Biochemist: A leucine at the very end of the target chain sits in this site, alongside strands and helices. The target is a lipoprotein, or possibly one domain of it.

Its sequence is: MKVRTVLSLTVLAALSACANVKDVRDRDPVFYGSTQRTPEDYTACVAESWKNLGINFQQKAVRNGFELIQEDSLGVEAVLTTIHWKGKTDVRLSTRIARRDQSIIEPANLCL

The starting minibinder is: QEAFRIRRGGLSDDQVIFQYAVQRFPDLFRGLSLEERARFFERLRRRFGDELRGVSDENYVRFLDRISREIERELREFLRELDDQ

Folding the sequences together gives this model.
Amino acid sequence: MKVRTVLSLTVLAALSACANVKDVRDRDPVFYGSTQRTPEDYTACVAESWKNLGINFQQKAVRNGFELIQEDSLGVEAVLTTIHWKGKTDVRLSTRIARRDQSIIEPANLCL
Amino acid sequence: QEAFRIRRGGLSDDQVIFQYAVQRFPDLFRGLSLEERARFFERLRRRFGDELRGVSDENYVRFLDRISREIERELREFLRELDDQ
């Protein structure tokens, strides 16, 4: 098997993951809110709660804030975006399936 | 007002009232743990859970402002109860 073939398969997998994140992120949110907490403080609160619930996710720094990206066997399941905007932290939670999962939504609400 | 940014669509009435409280009285929430916030959310749900029912989108901000003193009273009573534990 040629090295170029192996690298091509790796690149395709990476591109699919990025498309899945963007695709989910751009959907209408199932939860949104605003808080005086900084993106750092708010995101840490949600991340701790999701970790305690056994939810698999990654935290990624983005411009002016963070994303928490939940993945499962089907790919990206949810994206929580926490962005500093106009003096506050804007919070958006989008999911692959437009269904309100209270296990991931409740921490995002209570941490506001 | 600049301090109040709530988007009603997609939120339950309980979530709208909780978000109003957090945005209106942010200093009172400082230092509350996630468990304490959950207990207060449940208190709001029991006290105000059906209050937004039948309130139109054009009136809901005025309604929230009208009950703001009641929300603050509930929050300060909750904080006092925490201090007594």

Structural biologist: Every structure and binding effect here is inferred by computation, and none is measured. Each round edits the binder and is compared with the incumbent, the best design so far.

Biochemist: What comes of R to Y at position 5 and R to K at position 37?

Structural biologist: Binder R5, in a loop, has no steady partner. Binder R37, in helix 2, hydrogen bonds to the backbone of target L110 and L112, despite lying near the target's own R37. Predicted affinity is far lower, and no reliable pose emerges. Lysine keeps the charge but may lack the forked shape needed to bridge that backbone, though the tyrosine could also contribute.

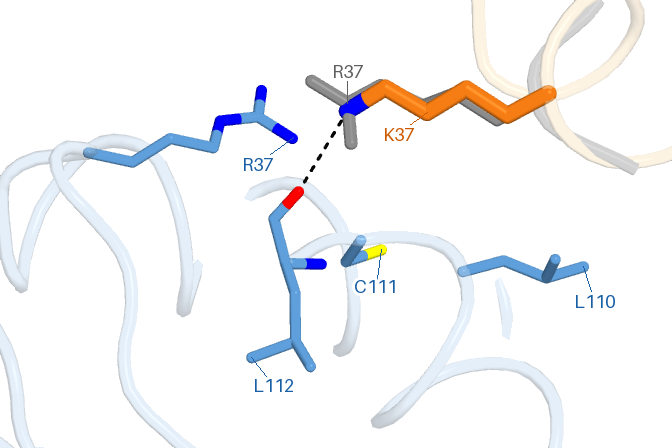
R to K at position 37 beside target L110 and L112, with the old side chain gray, the new one orange and target residues blue. Dashes in these pictures mark polar contacts in a single prediction; the text counts only contacts that most of the models share.

Biochemist: And Q to N at position 19, F to L at position 29 and N to D at position 59?

Structural biologist: Binder Q19, in helix 1, hydrogen bonds to the backbone of target Y32 and rests against target L112. The others are loop residues without lasting contacts. The variant underperforms badly in silico and cannot be placed with confidence. Asparagine may be too short to reach the strand.

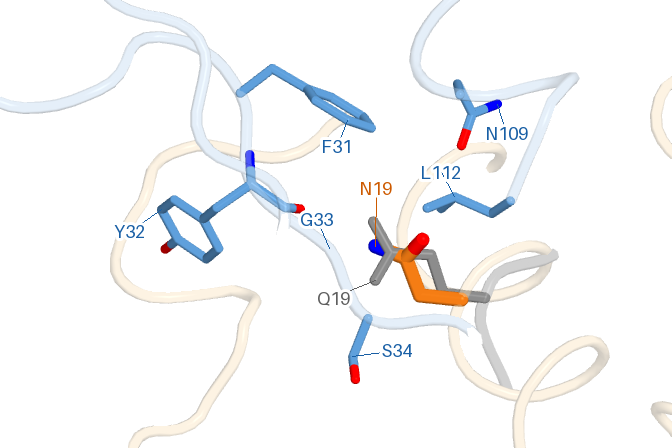
Q to N at position 19, overlaid on the earlier pose near target Y32 and L112.

Biochemist: What about Q to K at position 19, V to W at position 22 and Q to S at position 23?

Structural biologist: Along helix 1 from Q19, binder V22 also meets target L112, and binder Q23 grazes target S34. This set is expected to reduce affinity sharply, and its pose is uncertain. Losing the amide at 19 or crowding the terminal leucine could be responsible.

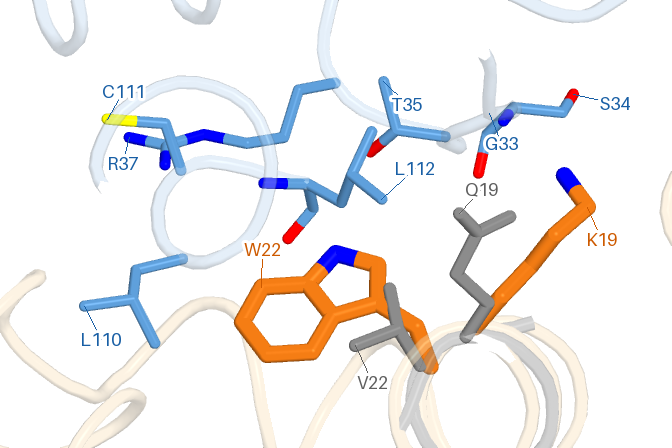
Q to K at position 19 and V to W at position 22, overlaid near target S34 and L112.

Biochemist: How about G to R at position 9 with P to T at position 26?

Structural biologist: Both lie in binder loops, where G9 has no stable contact and P26 leans on target Q36. The variant outperforms in silico and becomes the incumbent. Threonine keeps that contact, binder R9 makes a backbone hydrogen bond with target Y32, and binder Q15 now meets target F31. The loop may sit better, but neither edit is isolated.

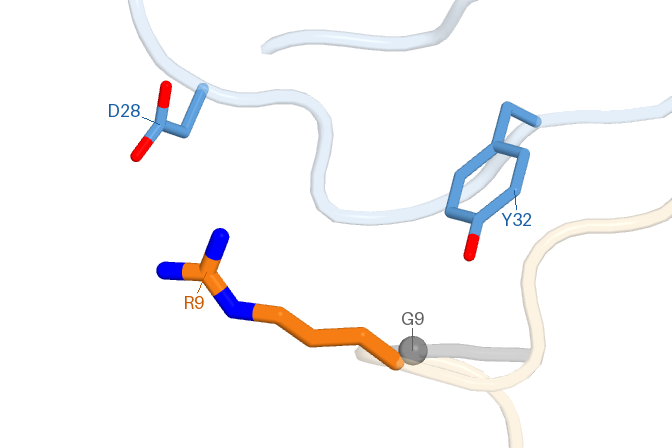
G to R at position 9, with target D28 and Y32.

Biochemist: Then T to P at position 26 and E to Q at position 36?

Structural biologist: Binder T26 touches target Q36, while binder E36, in helix 2, has no regular partner. Predicted affinity is about the same, so the incumbent stays. Those contacts are unchanged, but binder R9 trades target Y32 for a salt bridge with target D28. Position 26 seems to accept either residue.

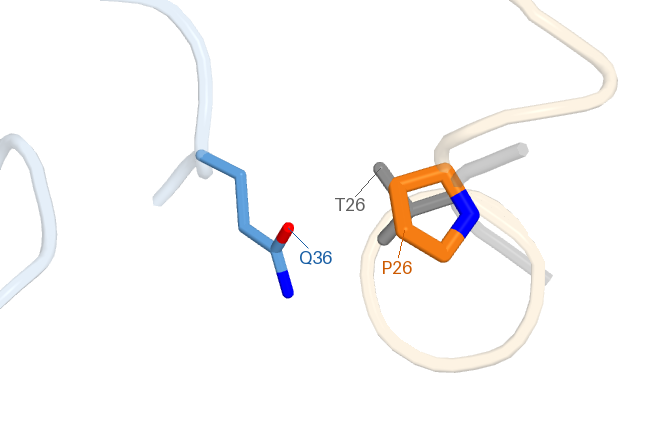
T to P at position 26, beside target Q36.

Biochemist: What follows from R to M at position 7 and F to W at position 18?

Structural biologist: The binder's loop residue R7 lies against target Y32, and its F18, in helix 1, covers target N109 and L110. The variant performs comparably in silico and is not kept. Both replacements retain that packing and add hydrogen bonds involving backbone, to target Y32 and N109. Such bonds may merely repay the cost of displacing water.

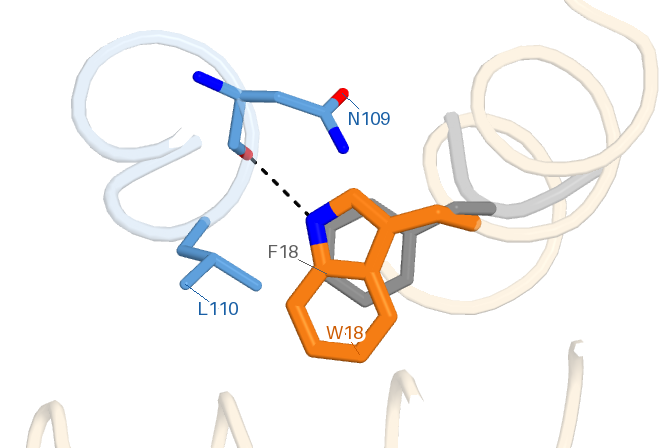
F to W at position 18, with target N109 and L110.

Biochemist: And G to A at position 10, F to L at position 41 and I to N at position 67?

Structural biologist: The binder's loop residue G10 skims target V30 and R100, its F41 in helix 2 contacts target L110, and its I67 in helix 3 has no steady target contact. Predicted affinity is lower. Alanine meets target V30 and leucine retains target L110, but contacts with target F31 and Y32 are lost. The loop may need glycine's flexibility, or asparagine may destabilize helix 3.

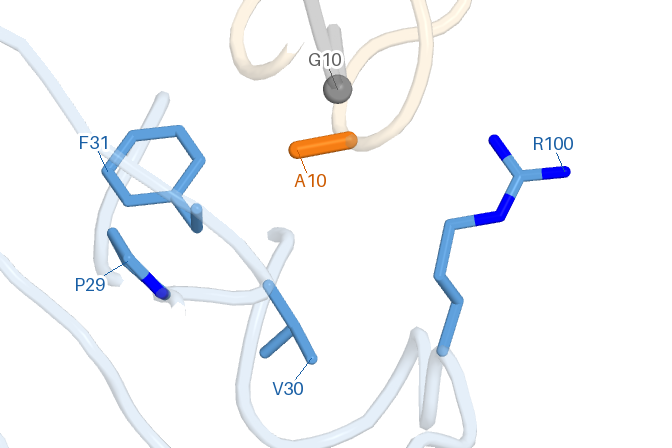
G to A at position 10, near target V30 and R100.

Biochemist: What about G to D at position 10 with A to R at position 38?

Structural biologist: Binder G10 makes only those light contacts, and binder A38, in helix 2, brushes target L110. By the model, this variant is much less likely to bind. Aspartate reaches target V30 and arginine presses on target L110, but the binder shifts and sheds the same strand contacts, again suggesting that glycine suits this loop.

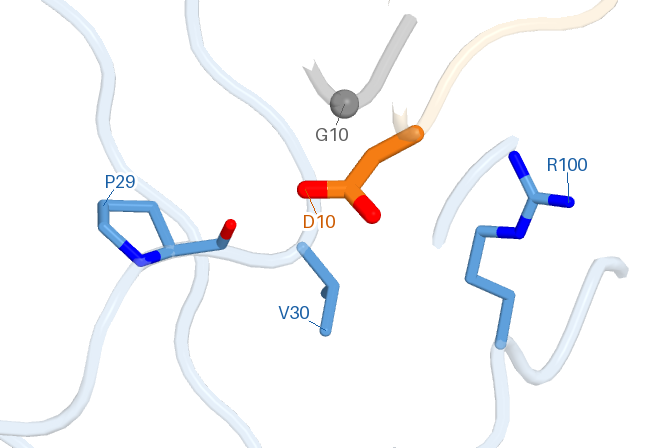
G to D at position 10, near target P29, V30 and R100.

Biochemist: How do R to W at position 9, T to Y at position 26 and R to M at position 37 fare?

Structural biologist: The old residues engage, respectively, target Y32, Q36 and the backbone of L110 and L112. Predicted affinity is much lower, with no dependable pose. Methionine cannot donate arginine's hydrogen bonds, although either new aromatic could also interfere.

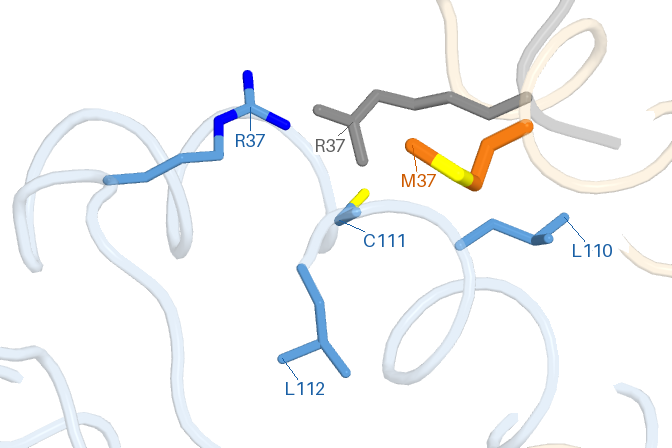
R to M at position 37, overlaid near target L110 and L112.

Biochemist: And S to Q at position 12 with Q to Y at position 19?

Structural biologist: The binder's loop residue S12 just reaches target R100, while its Q19 links target Y32 and L112. The pair underperforms heavily in silico, leaving the placement unresolved. A rigid ring probably cannot reproduce glutamine's fit against the strand, though both edits could matter.

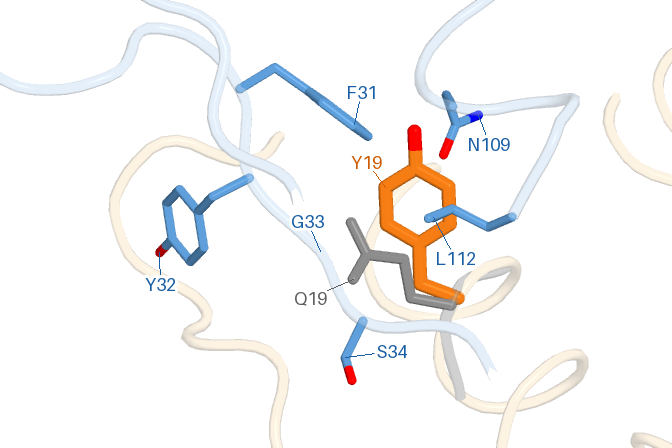
Q to Y at position 19, overlaid near target Y32 and L112.

Biochemist: What of R to P at position 7, R to G at position 9 and F to R at position 41?

Structural biologist: Both binder arginines contact target Y32, and the phenylalanine sits on target L110. Predicted affinity is essentially unchanged, and the incumbent stands. Binder R41 keeps that packing, adding a salt bridge to target E106 and a hydrogen bond to target N109. Proline lies against target F31 and Y32, and glycine's backbone bonds to target R100. Binder L11 and Q15 lose strand contacts, so gains and losses may cancel.

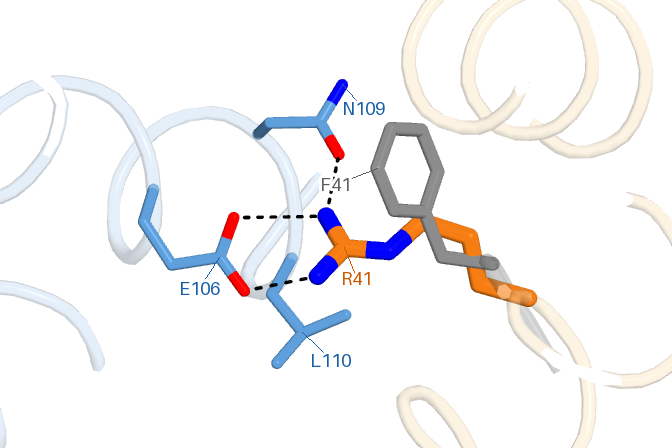
F to R at position 41, with target E106, N109 and L110.

Biochemist: Then R to L at position 8 and R to M at position 37?

Structural biologist: The binder's loop residue R8 only grazes target Y32, whereas its R37 holds the target's terminal backbone. These edits are expected to reduce affinity greatly, and no convincing complex forms. The missing hydrogen bond donor at 37 is the likelier cause.

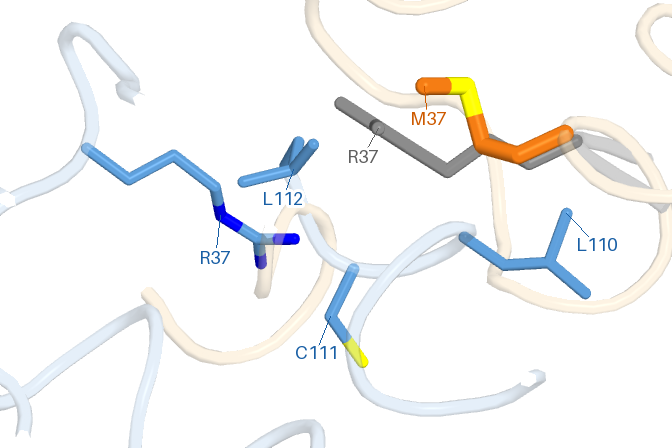
R to M at position 37, overlaid beside target L110, C111 and L112.

Biochemist: And E to Y at position 2, V to I at position 22 and R to W at position 37?

Structural biologist: The binder's loop residue E2 brushes target K88, while its V22 and R37 both engage target L112. Binding is far less likely by the model, with no trustworthy pose. Every replacement of binder R37 shares this result, which implicates it, although other edits always come along.

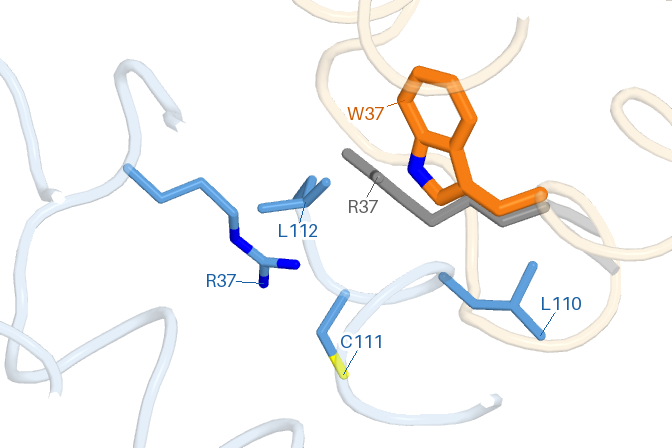
R to W at position 37, overlaid near target R37, L110 and L112.

Biochemist: What about E to W at position 2, Q to D at position 15 and Q to A at position 23?

Structural biologist: Binder Q15, in helix 1, rests on target F31. The other two lightly touch target K88, and binder Q23 also skims target S34. Predicted affinity is far lower, and the pose is unsettled. Aspartate may be too short, or be repelled by target E106.

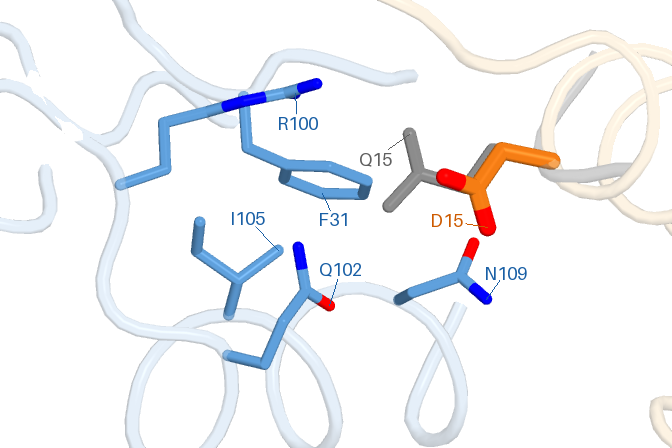
Q to D at position 15, overlaid near target F31, Q102 and N109.

Biochemist: How about T to P at position 26, F to K at position 41 and D to A at position 83?

Structural biologist: Threonine touches target Q36 and phenylalanine target L110, while binder D83, in helix 3, has no stable contact. The variant strongly outperforms in silico and becomes the incumbent. Binder K41 forms a salt bridge with target E106 and a hydrogen bond with target N109. Proline keeps target Q36, and alanine finds no partner. The pose shifts, bringing binder R5 onto target Y32 and binder R7 to the backbone of target P29. Charge pairing plausibly helps, but arginine made those bonds without a net gain, so the shift or accompanying edits may matter too.

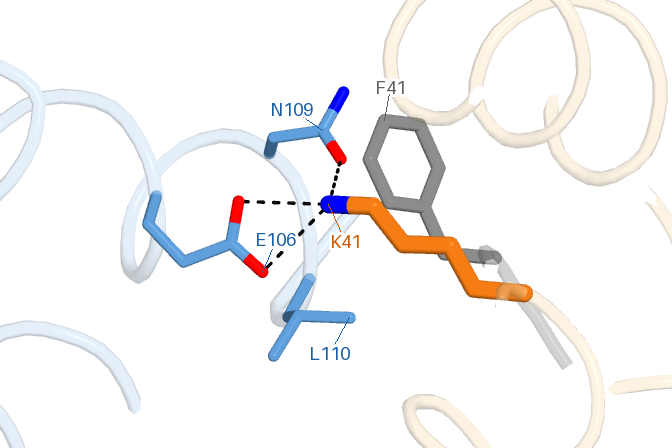
F to K at position 41, with target E106, N109 and L110.

Biochemist: And R to S at position 7, F to D at position 18 and V to F at position 22?

Structural biologist: Binder R7 now contacts target P29, V30 and Y32, while binder F18 and V22 cover target N109, L110 and L112. The set is expected to reduce affinity severely, and its placement is unreliable. Aspartate would put charge against a leucine, serine may lose packing, and phenylalanine may crowd the chain end.

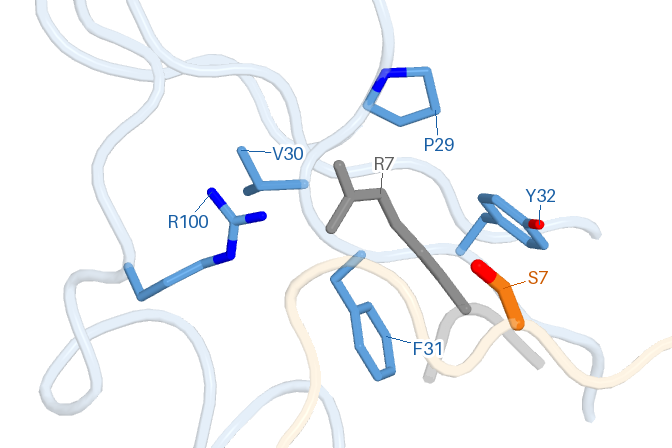
R to S at position 7, overlaid near target P29, V30 and Y32.

Biochemist: What comes of R to H at position 5 and I to E at position 6?

Structural biologist: Binder R5 lies on target Y32 and pairs with target D90, close to target R92. Its loop neighbor I6 hardly reaches that tyrosine. Predicted affinity is much lower. Neither replacement holds a contact, and binder R7 loses target P29 and V30, suggesting that the loop loosens.

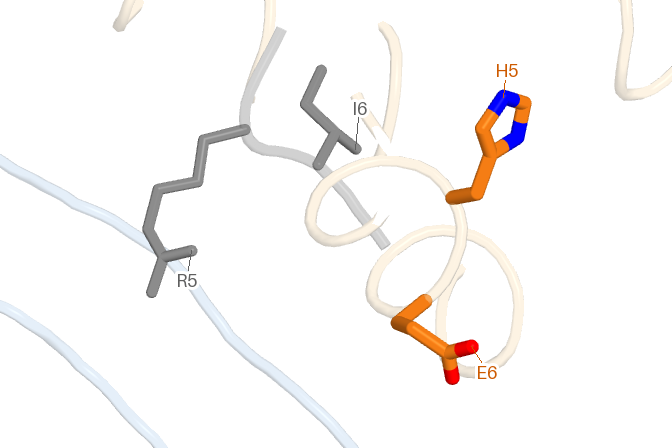
R to H at position 5 and I to E at position 6, with the old binder laid onto the new pose.

Biochemist: Then R to W at position 7, Q to K at position 15 and K to N at position 41?

Structural biologist: Binder R7 spans target P29, V30 and Y32. Binder Q15 bonds to target Q102, E106 and N109, the latter two shared with binder K41. The variant underperforms by a wide margin in silico. The new lysine takes over the salt bridge, asparagine rests on target L110, and tryptophan scarcely meets target Y32. A relocated charge pair apparently cannot offset the lost contacts.

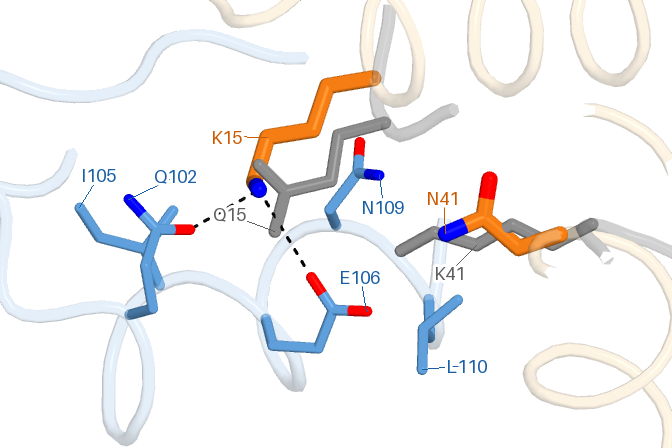
Q to K at position 15 and K to N at position 41, with target Q102, E106 and L110.

Biochemist: And R to D at position 9, G to E at position 10 and Q to Y at position 15?

Structural biologist: Binder R9 sits near the like charge of target R100, while binder Q15 and the backbone of binder G10 bond to target Q102. Predicted affinity is far lower. Tyrosine contacts target I105 and N109 and bonds to target E106, but neither acid finds a partner, and binder R7 loses its packing. Replacing glycine may again disturb the loop.

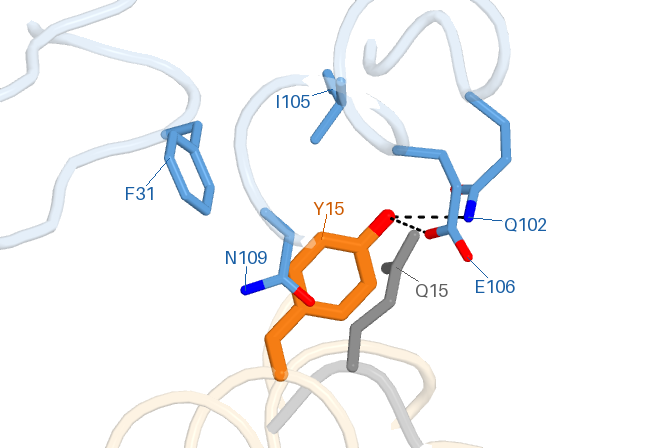
Q to Y at position 15, with target I105, E106 and N109.

Biochemist: Which design ranks highest overall?

Structural biologist: The one carrying G to R at position 9, F to K at position 41 and D to A at position 83. Its predicted affinity is far higher than the starting design's, and its modelled interface is confident.

Its sequence is: QEAFRIRRRGLSDDQVIFQYAVQRFPDLFRGLSLEERARFKERLRRRFGDELRGVSDENYVRFLDRISREIERELREFLRELADQ

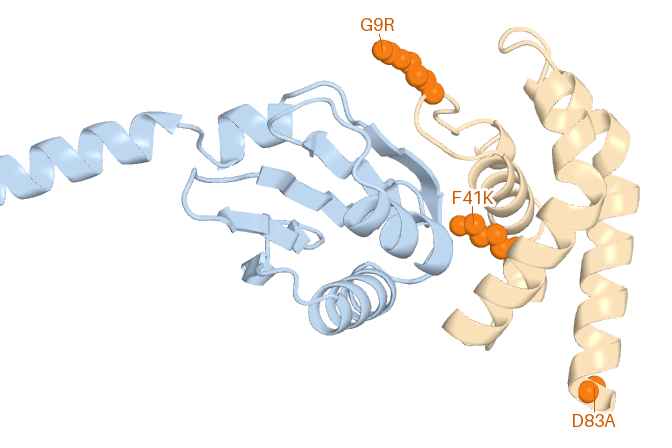
The whole final complex, with the target pale blue, the binder pale orange and side chains that differ from the start as orange spheres.

Biochemist: So what does this target want from a binder?

Structural biologist: The predictions favor hydrogen bonds to its backbone, from binder R37 to target L110 and L112 and from binder Q19 to target Y32. Around these they favor nonpolar packing by binder L11, V22 and L34, with an aromatic at 18. Facing target E106 and N109, they favor glutamine at 15 and lysine at 41. In the binder's leading loop, the best pose uses glycine at 10 and arginines at 5 and 7.

Since the edits come in groups, individual preferences remain inferences. Still, the predictions argue against replacing binder G10, Q19 or R37, and against acids in that loop at 6, 9 or 10, or in helix 1 at 15 or 18.